# Reshaping an antibody interface against a Micrococcaceae antitoxin protein

The starting design is an antibody Fv, a pair of heavy-chain and light-chain variable domains, modelled against an antitoxin Xre/MbcA/ParS toxin-binding domain-containing protein from Micrococcaceae. Every structure and every verdict on binding here comes from prediction, not measurement.

Target sequence: MEDPEPVMRQLVRIFIDDDTYCPGFQFLAGGQLEPTVVDLFHQAMELKIPHNYFTVWMITPSRELGGARPVDVLTESRAPLRRALEALGRAVGAN

Starting design: VH: QVQLVQSGAEVKKPGSSVKVSCKASGGTINLSIISWVRQAPGQGLEWMGGILVFLESANYAQKFQGRVTITADESTSTAYMELSSLRSEDTAVYYCARSDLNNYLIFGFEIWGQGTMVTVSS VL: DIQMTQSPSTLSASVGDRVTITCRASQSIITSRAWYQQKPGKAPKLLIYKAKSLQSGVPSRFSGSGSGTEFTLTISSLQPDDFATYYCQQASLSYSTFGGGTKVEIK

Predicted complex (target, then binder):
């Protein structure tokens, strides 16, 4: 890998104490990044949603998704996921 | 600056329920985790559960699953803990506490309410 | 669930003593770690978060350390204000556990 910086910007991270982890939900079986997660995370960064809030949102049942967790519906249409993420962005920004 | 102010002491009969409130002043709770911790007389701290307010998602200690409900109202910056089917061993001081998810997962309880004494007696 | 063993349960010490309190988790998992001080009739007070970081306003005589399943709180030179009960905590996203507490008493 000659320039890893662009790949690192696509990686979702979670910070616990002083340690950094890469959540497994973003990886496909072959180690490639899941493209829906990459798109959602790019949107999250545009909305200024921090990594930890995005990670928690991904694994938490959501009213906007009819009680499903975002990680469990990645293979379905992206539009509901993007709308739910916009709702999170408004909640973060309202502070 | 942010303070958590809890509802007043309560005396309850066995078999009844109690609902304790926890109101933030000087700030909001919508990006917080609000946790509930109890302490029986002369005993240690016992985590009961907590709520990720912005996602309306609550988690409970297994011991309290089925008896405790934790909710929050963002518009009034107030969290609630309701404990049902009260027994004498539920006599304790009940605390709410706040933590934050900013740039790290910190479940350290930075801000605590003053505590609410709940006495369960016949 | 993770079990937390905090030792000692009671500690008698004099002003000026170095005091060390230890917590041991039953397994090593990804958690956040903290220490609290509690005086009678008052809510607990956060002393140490992220295992080693001092909360604002906490004297520098308090320090935290730890690796693996064990983490410690140290008071380098005990002061009269430090006689209290101390609790360790481990927390994940969905669960938290406190140690049983350590009462630090005047000798």

Residues are numbered sequentially along each chain, without an antibody numbering scheme.

The Fv straddles two surfaces. On the target's helical face, heavy-chain Leu31, Phe54 and Leu101 gather around target Tyr53, while heavy-chain Leu52, Leu55 and Leu101 join light-chain Leu93 over target Val56. Nearby, heavy-chain Glu56 forms a salt bridge with target Arg63.

The other surface consists of strands joined by an acidic loop. Heavy-chain Leu105 and light-chain Ile30 rest against target Ile16, and light-chain Arg33 and Lys50 pair with target Asp17 and Asp18, respectively.

Each design below is made from, and compared with, the working design, meaning the best so far.

## Heavy-chain Leu105 to Val, light-chain Ser32 to Arg

Predicted affinity is lower, so the starting design stays. Heavy-chain Leu105 lies against target Ile14 and Ile16 and shares a backbone hydrogen bond with target Phe15, while light-chain Ser32 hydrogen-bonds to target Asp17. The variant cannot be placed reliably. Valine may reach too little of the strand, or arginine may crowd the loop despite its complementary charge.

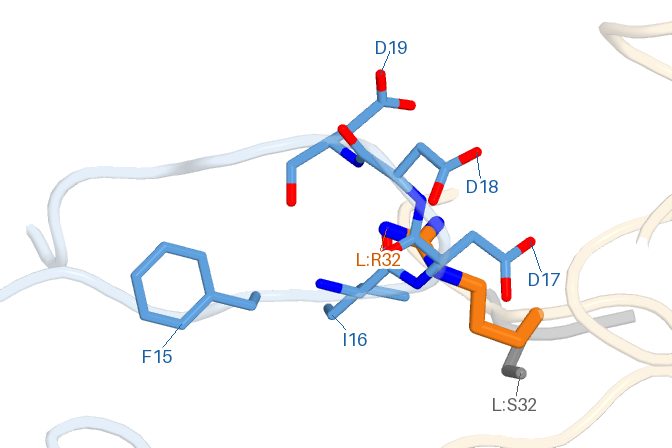
Light-chain Ser32 to Arg, laid onto the earlier pose near target Asp17 and Asp18, with the old side chain gray, the new one orange and target residues blue. The close-ups each come from a single predicted structure, whose polar contacts are dashed; the text counts only contacts that most of the models share.

## Heavy-chain Leu31 to Tyr and Tyr104 to Trp

This pair underperforms badly in silico and is dropped. Heavy-chain Leu31 nestles among target Tyr53, Val92 and Asn95, and heavy-chain Tyr104 leans on target Phe15. Both replacements add bulk that might not fit, but there is no dependable pose to confirm this.

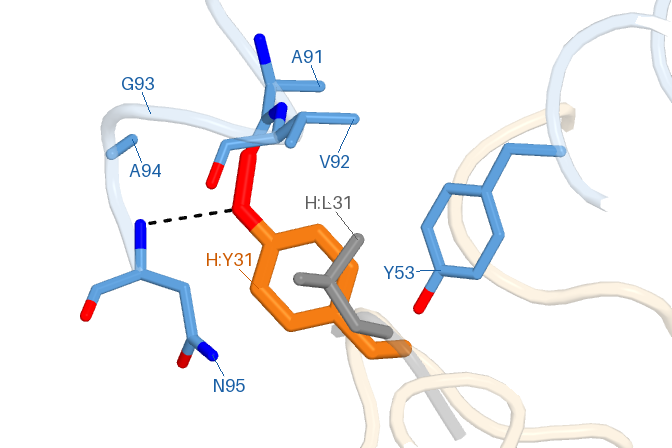
Heavy-chain Leu31 to Tyr beside target Tyr53, Val92 and Asn95.

## Heavy-chain Leu105 to Met, light-chain Arg33 to Tyr

The design has lower predicted affinity and is set aside. Methionine stays hydrophobic where leucine meets target Ile14 and Ile16, but neutral tyrosine cannot reproduce arginine's salt bridge to target Asp17. Lost charge is a plausible cause, although the new contacts are uncertain.

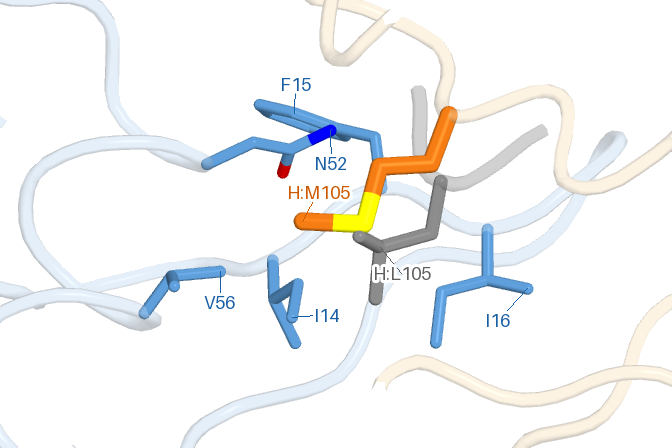
Heavy-chain Leu105 to Met near target Ile14, Phe15 and Ile16.

## Heavy-chain Asn102 to Ile, light-chain Ser32 to Asn

Predicted affinity is much lower, and neither replacement is kept. Heavy-chain Asn102 only grazes target Asn52 and Tyr53, while light-chain Ser32 supplies a hydrogen bond to target Asp17. No trustworthy pose emerges, and these modest contacts do not explain so large a loss.

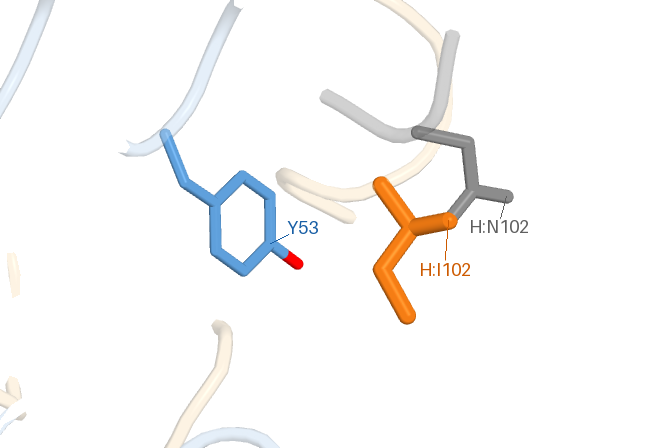
Heavy-chain Asn102 to Ile beside target Tyr53.

## Heavy-chain Thr28 to Leu, light-chain Arg33 to Asn

In silico, this design underperforms by a wide margin and is discarded. Heavy-chain Thr28 scarcely reaches target Asn95, whereas light-chain Arg33 pairs with target Asp17. The new arrangement is unresolved, but short, neutral asparagine seems a poor partner for that carboxylate.

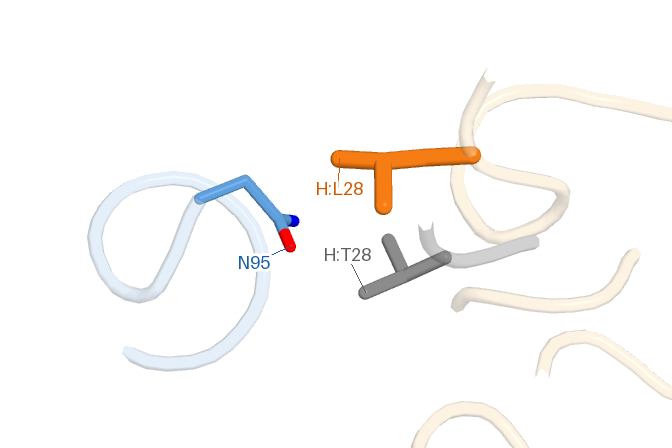
Heavy-chain Thr28 to Leu near target Asn95.

## Heavy-chain Leu31 to Lys, light-chain Ile30 to Val, Ser32 to Pro and Arg33 to Lys

Together these give far lower predicted affinity, leaving the working design unchanged. Without a reliable pose, several causes remain possible. Heavy-chain Lys31 brings charge to a largely nonpolar site by target Tyr53 and Val92. In the light chain, valine shortens the side chain facing target Ile16 and Tyr21, while proline and lysine remove the hydroxyl and guanidinium groups beside target Asp17.

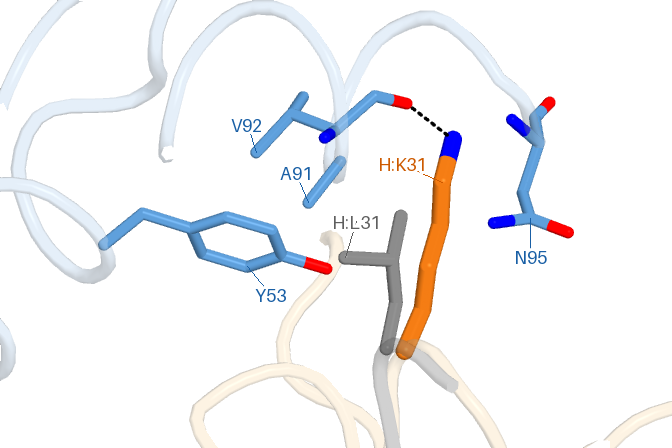
Heavy-chain Leu31 to Lys among target Tyr53, Ala91, Val92 and Asn95.

## Heavy-chain Leu52 to Ile, light-chain Ile30 to Gly

Predicted affinity is essentially unchanged, and the pair is not adopted. Heavy-chain Ile52 only brushes target Val56, which leucine covers. Light-chain Gly30 gives up side-chain contact with target Ile16 and Tyr21 but hydrogen-bonds to that tyrosine through its backbone. The new bond may offset the lost packing, or that packing may contribute little.

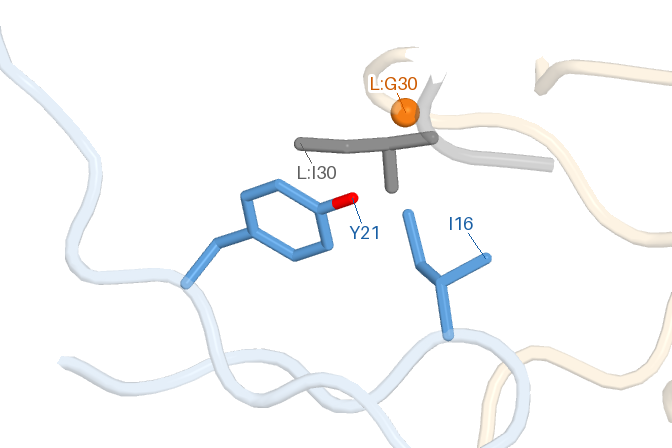
Light-chain Ile30 to Gly beside target Ile16 and Tyr21.

## Heavy-chain Leu105 to Tyr, light-chain Ile30 to Trp

This pair outperforms the start in silico and becomes the working design. Where isoleucine meets only target Ile16 and Tyr21, light-chain Trp30 also spreads over target Ile14 and Pro23, and its backbone hydrogen-bonds to target Tyr21. Heavy-chain Tyr105 surrenders leucine's strand contacts and merely skims target Asp17. A broad indole ring covering a nonpolar patch is the likelier source of the gain, though the replacements are not tested separately.

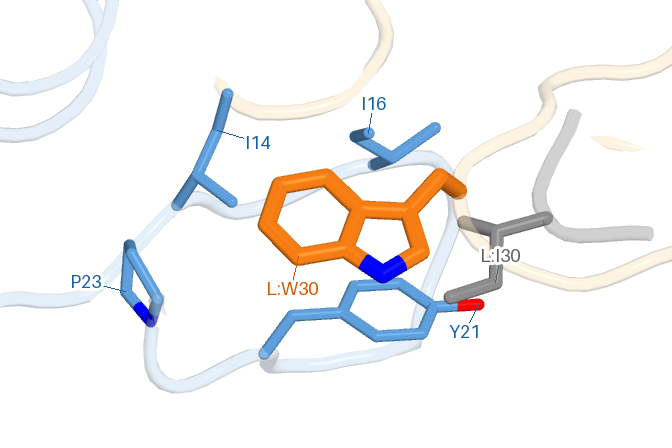
Light-chain Ile30 to Trp with target Ile14, Ile16, Tyr21 and Pro23.

## Light-chain Arg33 to Lys and Leu93 to Arg

Predicted affinity is sharply lower, so both are dropped. Light-chain Lys33 retains the backbone hydrogen bond to target Asp17 but loses the salt bridge, suggesting that arginine's reach and shape matter alongside its charge. Light-chain Arg93 keeps contact with target Val56 and adds Ile59, possibly paying a price for holding charge against nonpolar groups. Heavy-chain Thr28 also loses a hydrogen bond to target Asn95.

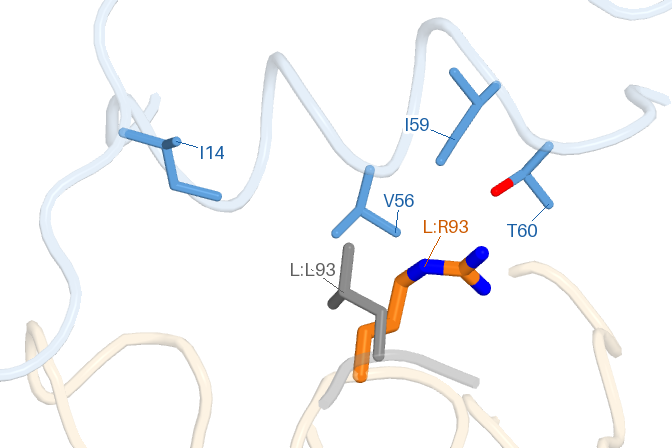
Light-chain Leu93 to Arg near target Val56 and Ile59.

## Heavy-chain Ile106 to Thr, light-chain Ile29 to Val

Predicted affinity is higher, and both replacements enter the working design. Heavy-chain Ile106 rests on target Ile16, whereas threonine finds no consistent partner. Light-chain Val29 only grazes target Tyr21, against which isoleucine sits. Both positions lose contact, so the contacts do not explain the improvement.

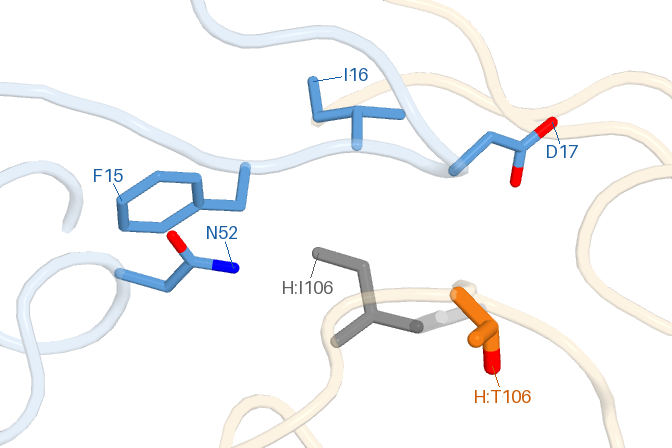
Heavy-chain Ile106 to Thr near target Phe15, Ile16 and Asp17.

## Heavy-chain Leu31 to His and Tyr105 to His

The histidine pair underperforms severely in silico and is not kept. Heavy-chain Leu31 fits against target Tyr53, Ala91, Val92 and Asn95; histidine still hydrogen-bonds to target Tyr53 but retains close packing only with Val92. Heavy-chain Leu101 also loses target Val56.

Heavy-chain His105, unlike the disengaged tyrosine, meets target Phe15 and forms a backbone hydrogen bond with Asp17, and light-chain Trp30 gains target Thr55. These additions apparently cannot make up for thinner hydrophobic coverage of the helices.

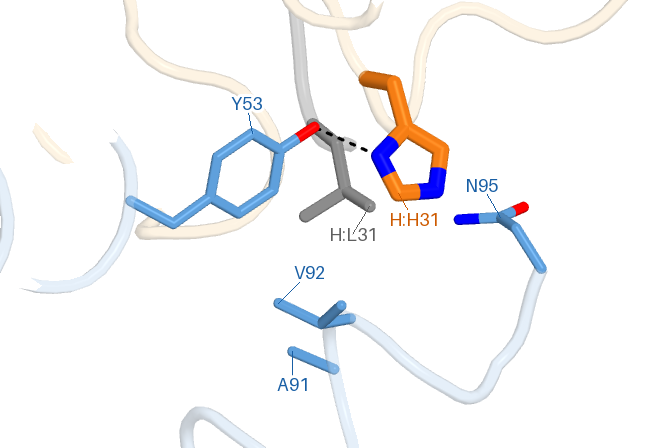
Heavy-chain Leu31 to His among target Tyr53, Ala91, Val92 and Asn95.

## Heavy-chain Asn30 to Lys, Glu56 to Asp, Asn103 to Glu and Tyr104 to Pro

This combination outperforms the working design in silico and takes its place. Heavy-chain Lys30 trades a glancing touch on target Asn95 for a seat against Ala91, and heavy-chain Glu103 reaches target Phe15, where asparagine has no lasting contact. Both long side chains may be using their nonpolar stems. Heavy-chain Asp56 preserves the salt bridge to target Arg63, while heavy-chain position 104 is by now out of steady contact as either residue.

Elsewhere, heavy-chain Thr106 gains target Ile16, light-chain Trp30 gains target Thr55, and heavy-chain Leu31 loses target Asn95. No single replacement can take the credit.

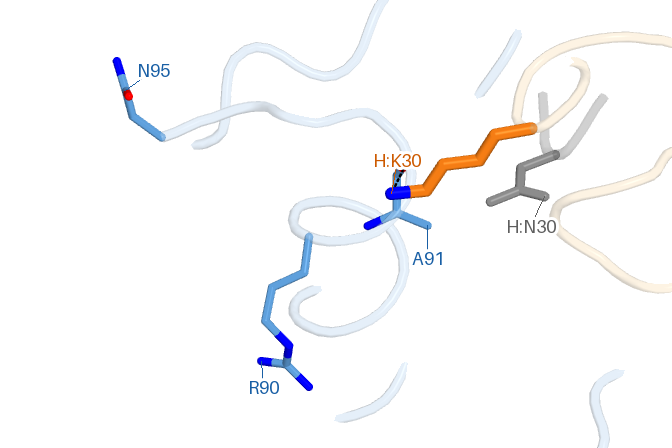
Heavy-chain Asn30 to Lys near target Arg90, Ala91 and Asn95.

## Heavy-chain Leu52 to Gly and Asp56 to Tyr

Much lower predicted affinity rules this pair out. Heavy-chain Tyr56 replaces the salt bridge to target Arg63 with a faint touch, and heavy-chain Gly52 loses leucine's slight contact with target Val56 and Thr60. The missing charge pair probably matters, though glycine may also loosen the antibody loop.

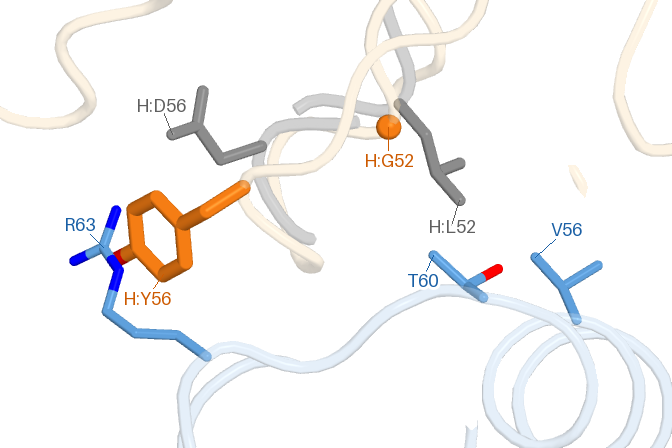
Heavy-chain Asp56 to Tyr and Leu52 to Gly with target Val56, Thr60 and Arg63.

## Light-chain Val29 to Gly and Trp30 to Gly

The design greatly underperforms in silico and is discarded. Light-chain Trp30 spans target Ile14, Ile16, Tyr21, Pro23 and Thr55, with light-chain Val29 also against the tyrosine. The glycines leave only marginal contacts and no backbone hydrogen bond to target Tyr21. Heavy-chain Thr106 loses target Ile16, and light-chain Arg33 loses a salt bridge it has acquired with target Asp19.

Gains elsewhere, including heavy-chain Leu55 against target Val56, do not compensate. The result supports a role for the indole, although adjacent glycines could also make the loop too flexible.

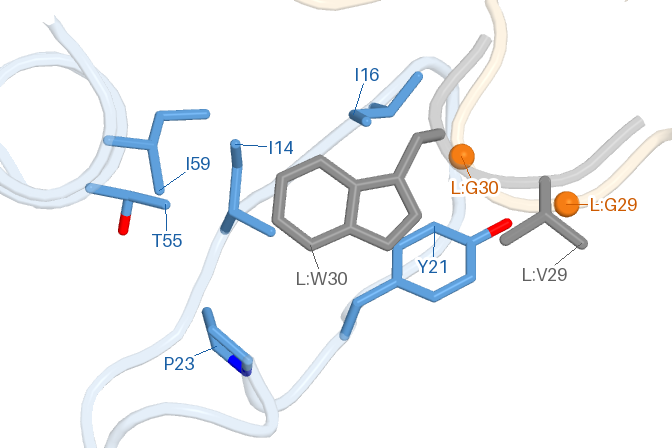
Light-chain Trp30 to Gly and Val29 to Gly with target Ile14, Ile16, Tyr21 and Pro23.

## Heavy-chain Lys30 to Tyr and Phe107 to Tyr

Predicted affinity is far lower, and the working design stands. The tyrosines keep their predecessors' partners, target Ala91 and Ile16. Elsewhere, heavy-chain Leu31, Leu52 and Leu55 gain contacts, but heavy-chain Thr106 loses target Ile16, light-chain Trp30 loses target Thr55, and light-chain Arg33 loses target Asp19. The Fv may shift slightly, though the contacts do not clearly account for the size of the drop.

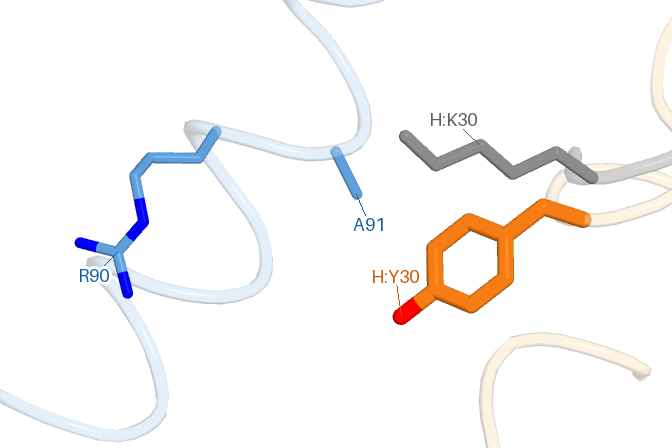
Heavy-chain Lys30 to Tyr beside target Arg90 and Ala91.

## Heavy-chain Leu31 to Tyr, light-chain Arg33 to Asp

This pair underperforms heavily in silico and is dropped. Light-chain Arg33 bridges to target Asp17 and Asp19, both of which should repel an aspartate. Tyrosine may also crowd the space heavy-chain Leu31 fills by target Tyr53 and Val92. The predicted placement is too uncertain to check either idea.

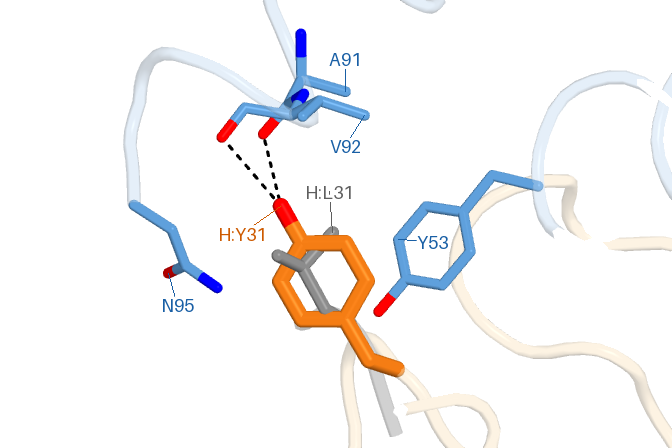
Heavy-chain Leu31 to Tyr with target Tyr53, Ala91 and Val92.

## Heavy-chain Leu55 to Ser and Phe107 to Leu, light-chain Thr31 to Tyr and Lys52 to Ser

Predicted affinity is much lower, so none is carried forward. Heavy-chain Leu55 lies against target Trp57 and Thr60, heavy-chain Phe107 covers target Ile16, and light-chain Lys52 pairs with target Asp18. Their smaller replacements would be expected to sacrifice packing and charge, while light-chain Tyr31 adds bulk where threonine just reaches target Ile16 and Asp17. No credible pose is available to distinguish these effects.

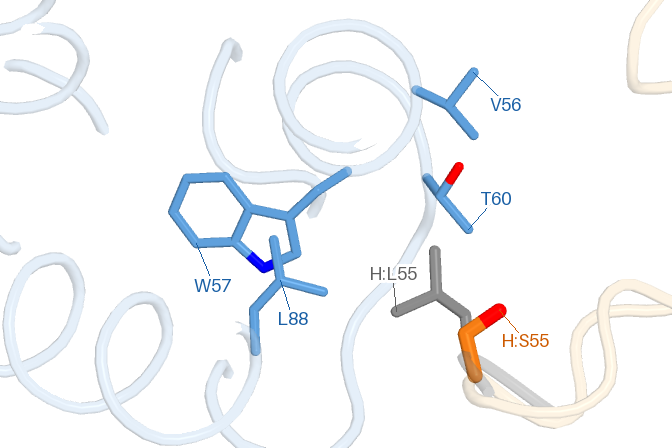
Heavy-chain Leu55 to Ser, laid onto the earlier pose near target Val56, Trp57 and Thr60.

## The final design

The best design overall is the working design left standing, with a confidently modelled interface and far higher predicted affinity than the start. Its heavy chain carries Asn30 to Lys, Glu56 to Asp, Asn103 to Glu, Tyr104 to Pro, Leu105 to Tyr and Ile106 to Thr. Its light chain carries Ile29 to Val and Ile30 to Trp.

Final design: VH: QVQLVQSGAEVKKPGSSVKVSCKASGGTIKLSIISWVRQAPGQGLEWMGGILVFLDSANYAQKFQGRVTITADESTSTAYMELSSLRSEDTAVYYCARSDLNEPYTFGFEIWGQGTMVTVSS VL: DIQMTQSPSTLSASVGDRVTITCRASQSVWTSRAWYQQKPGKAPKLLIYKAKSLQSGVPSRFSGSGSGTEFTLTISSLQPDDFATYYCQQASLSYSTFGGGTKVEIK

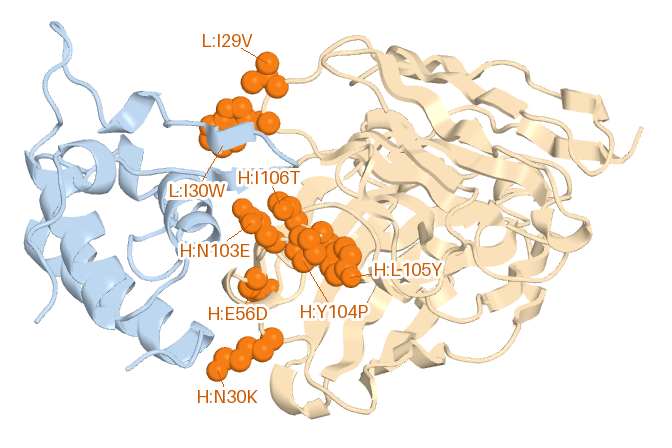
The whole final complex, with the target pale blue, the binder pale orange and side chains that differ from the start as orange spheres.

## What this target wants from a binder

Because replacements always come in groups, preferences at single positions are inferences. Over target Ile14, Ile16, Tyr21 and Pro23, the predictions favor a broad aromatic side chain, supplied by light-chain Trp30. On the helical face they favor leucine at heavy-chain position 31, against target Tyr53 and Val92. Heavy-chain Phe54, Leu55 and Leu101 and light-chain Leu93 complete that hydrophobic cover.

Around these patches, the favored designs match the target's charges. Light-chain Arg33 meets target Asp17 and Asp19, light-chain Lys50 and Lys52 meet target Asp18, and either acidic side chain at heavy-chain position 56 meets target Arg63.

The predictions argue against replacing light-chain Arg33, even with lysine, against tyrosine, histidine or lysine at heavy-chain position 31, and against removing the acid at heavy-chain position 56. Designs that alter light-chain Ser32 or heavy-chain Phe107 also fare worse, as does stripping light-chain positions 29 and 30 down to glycine together.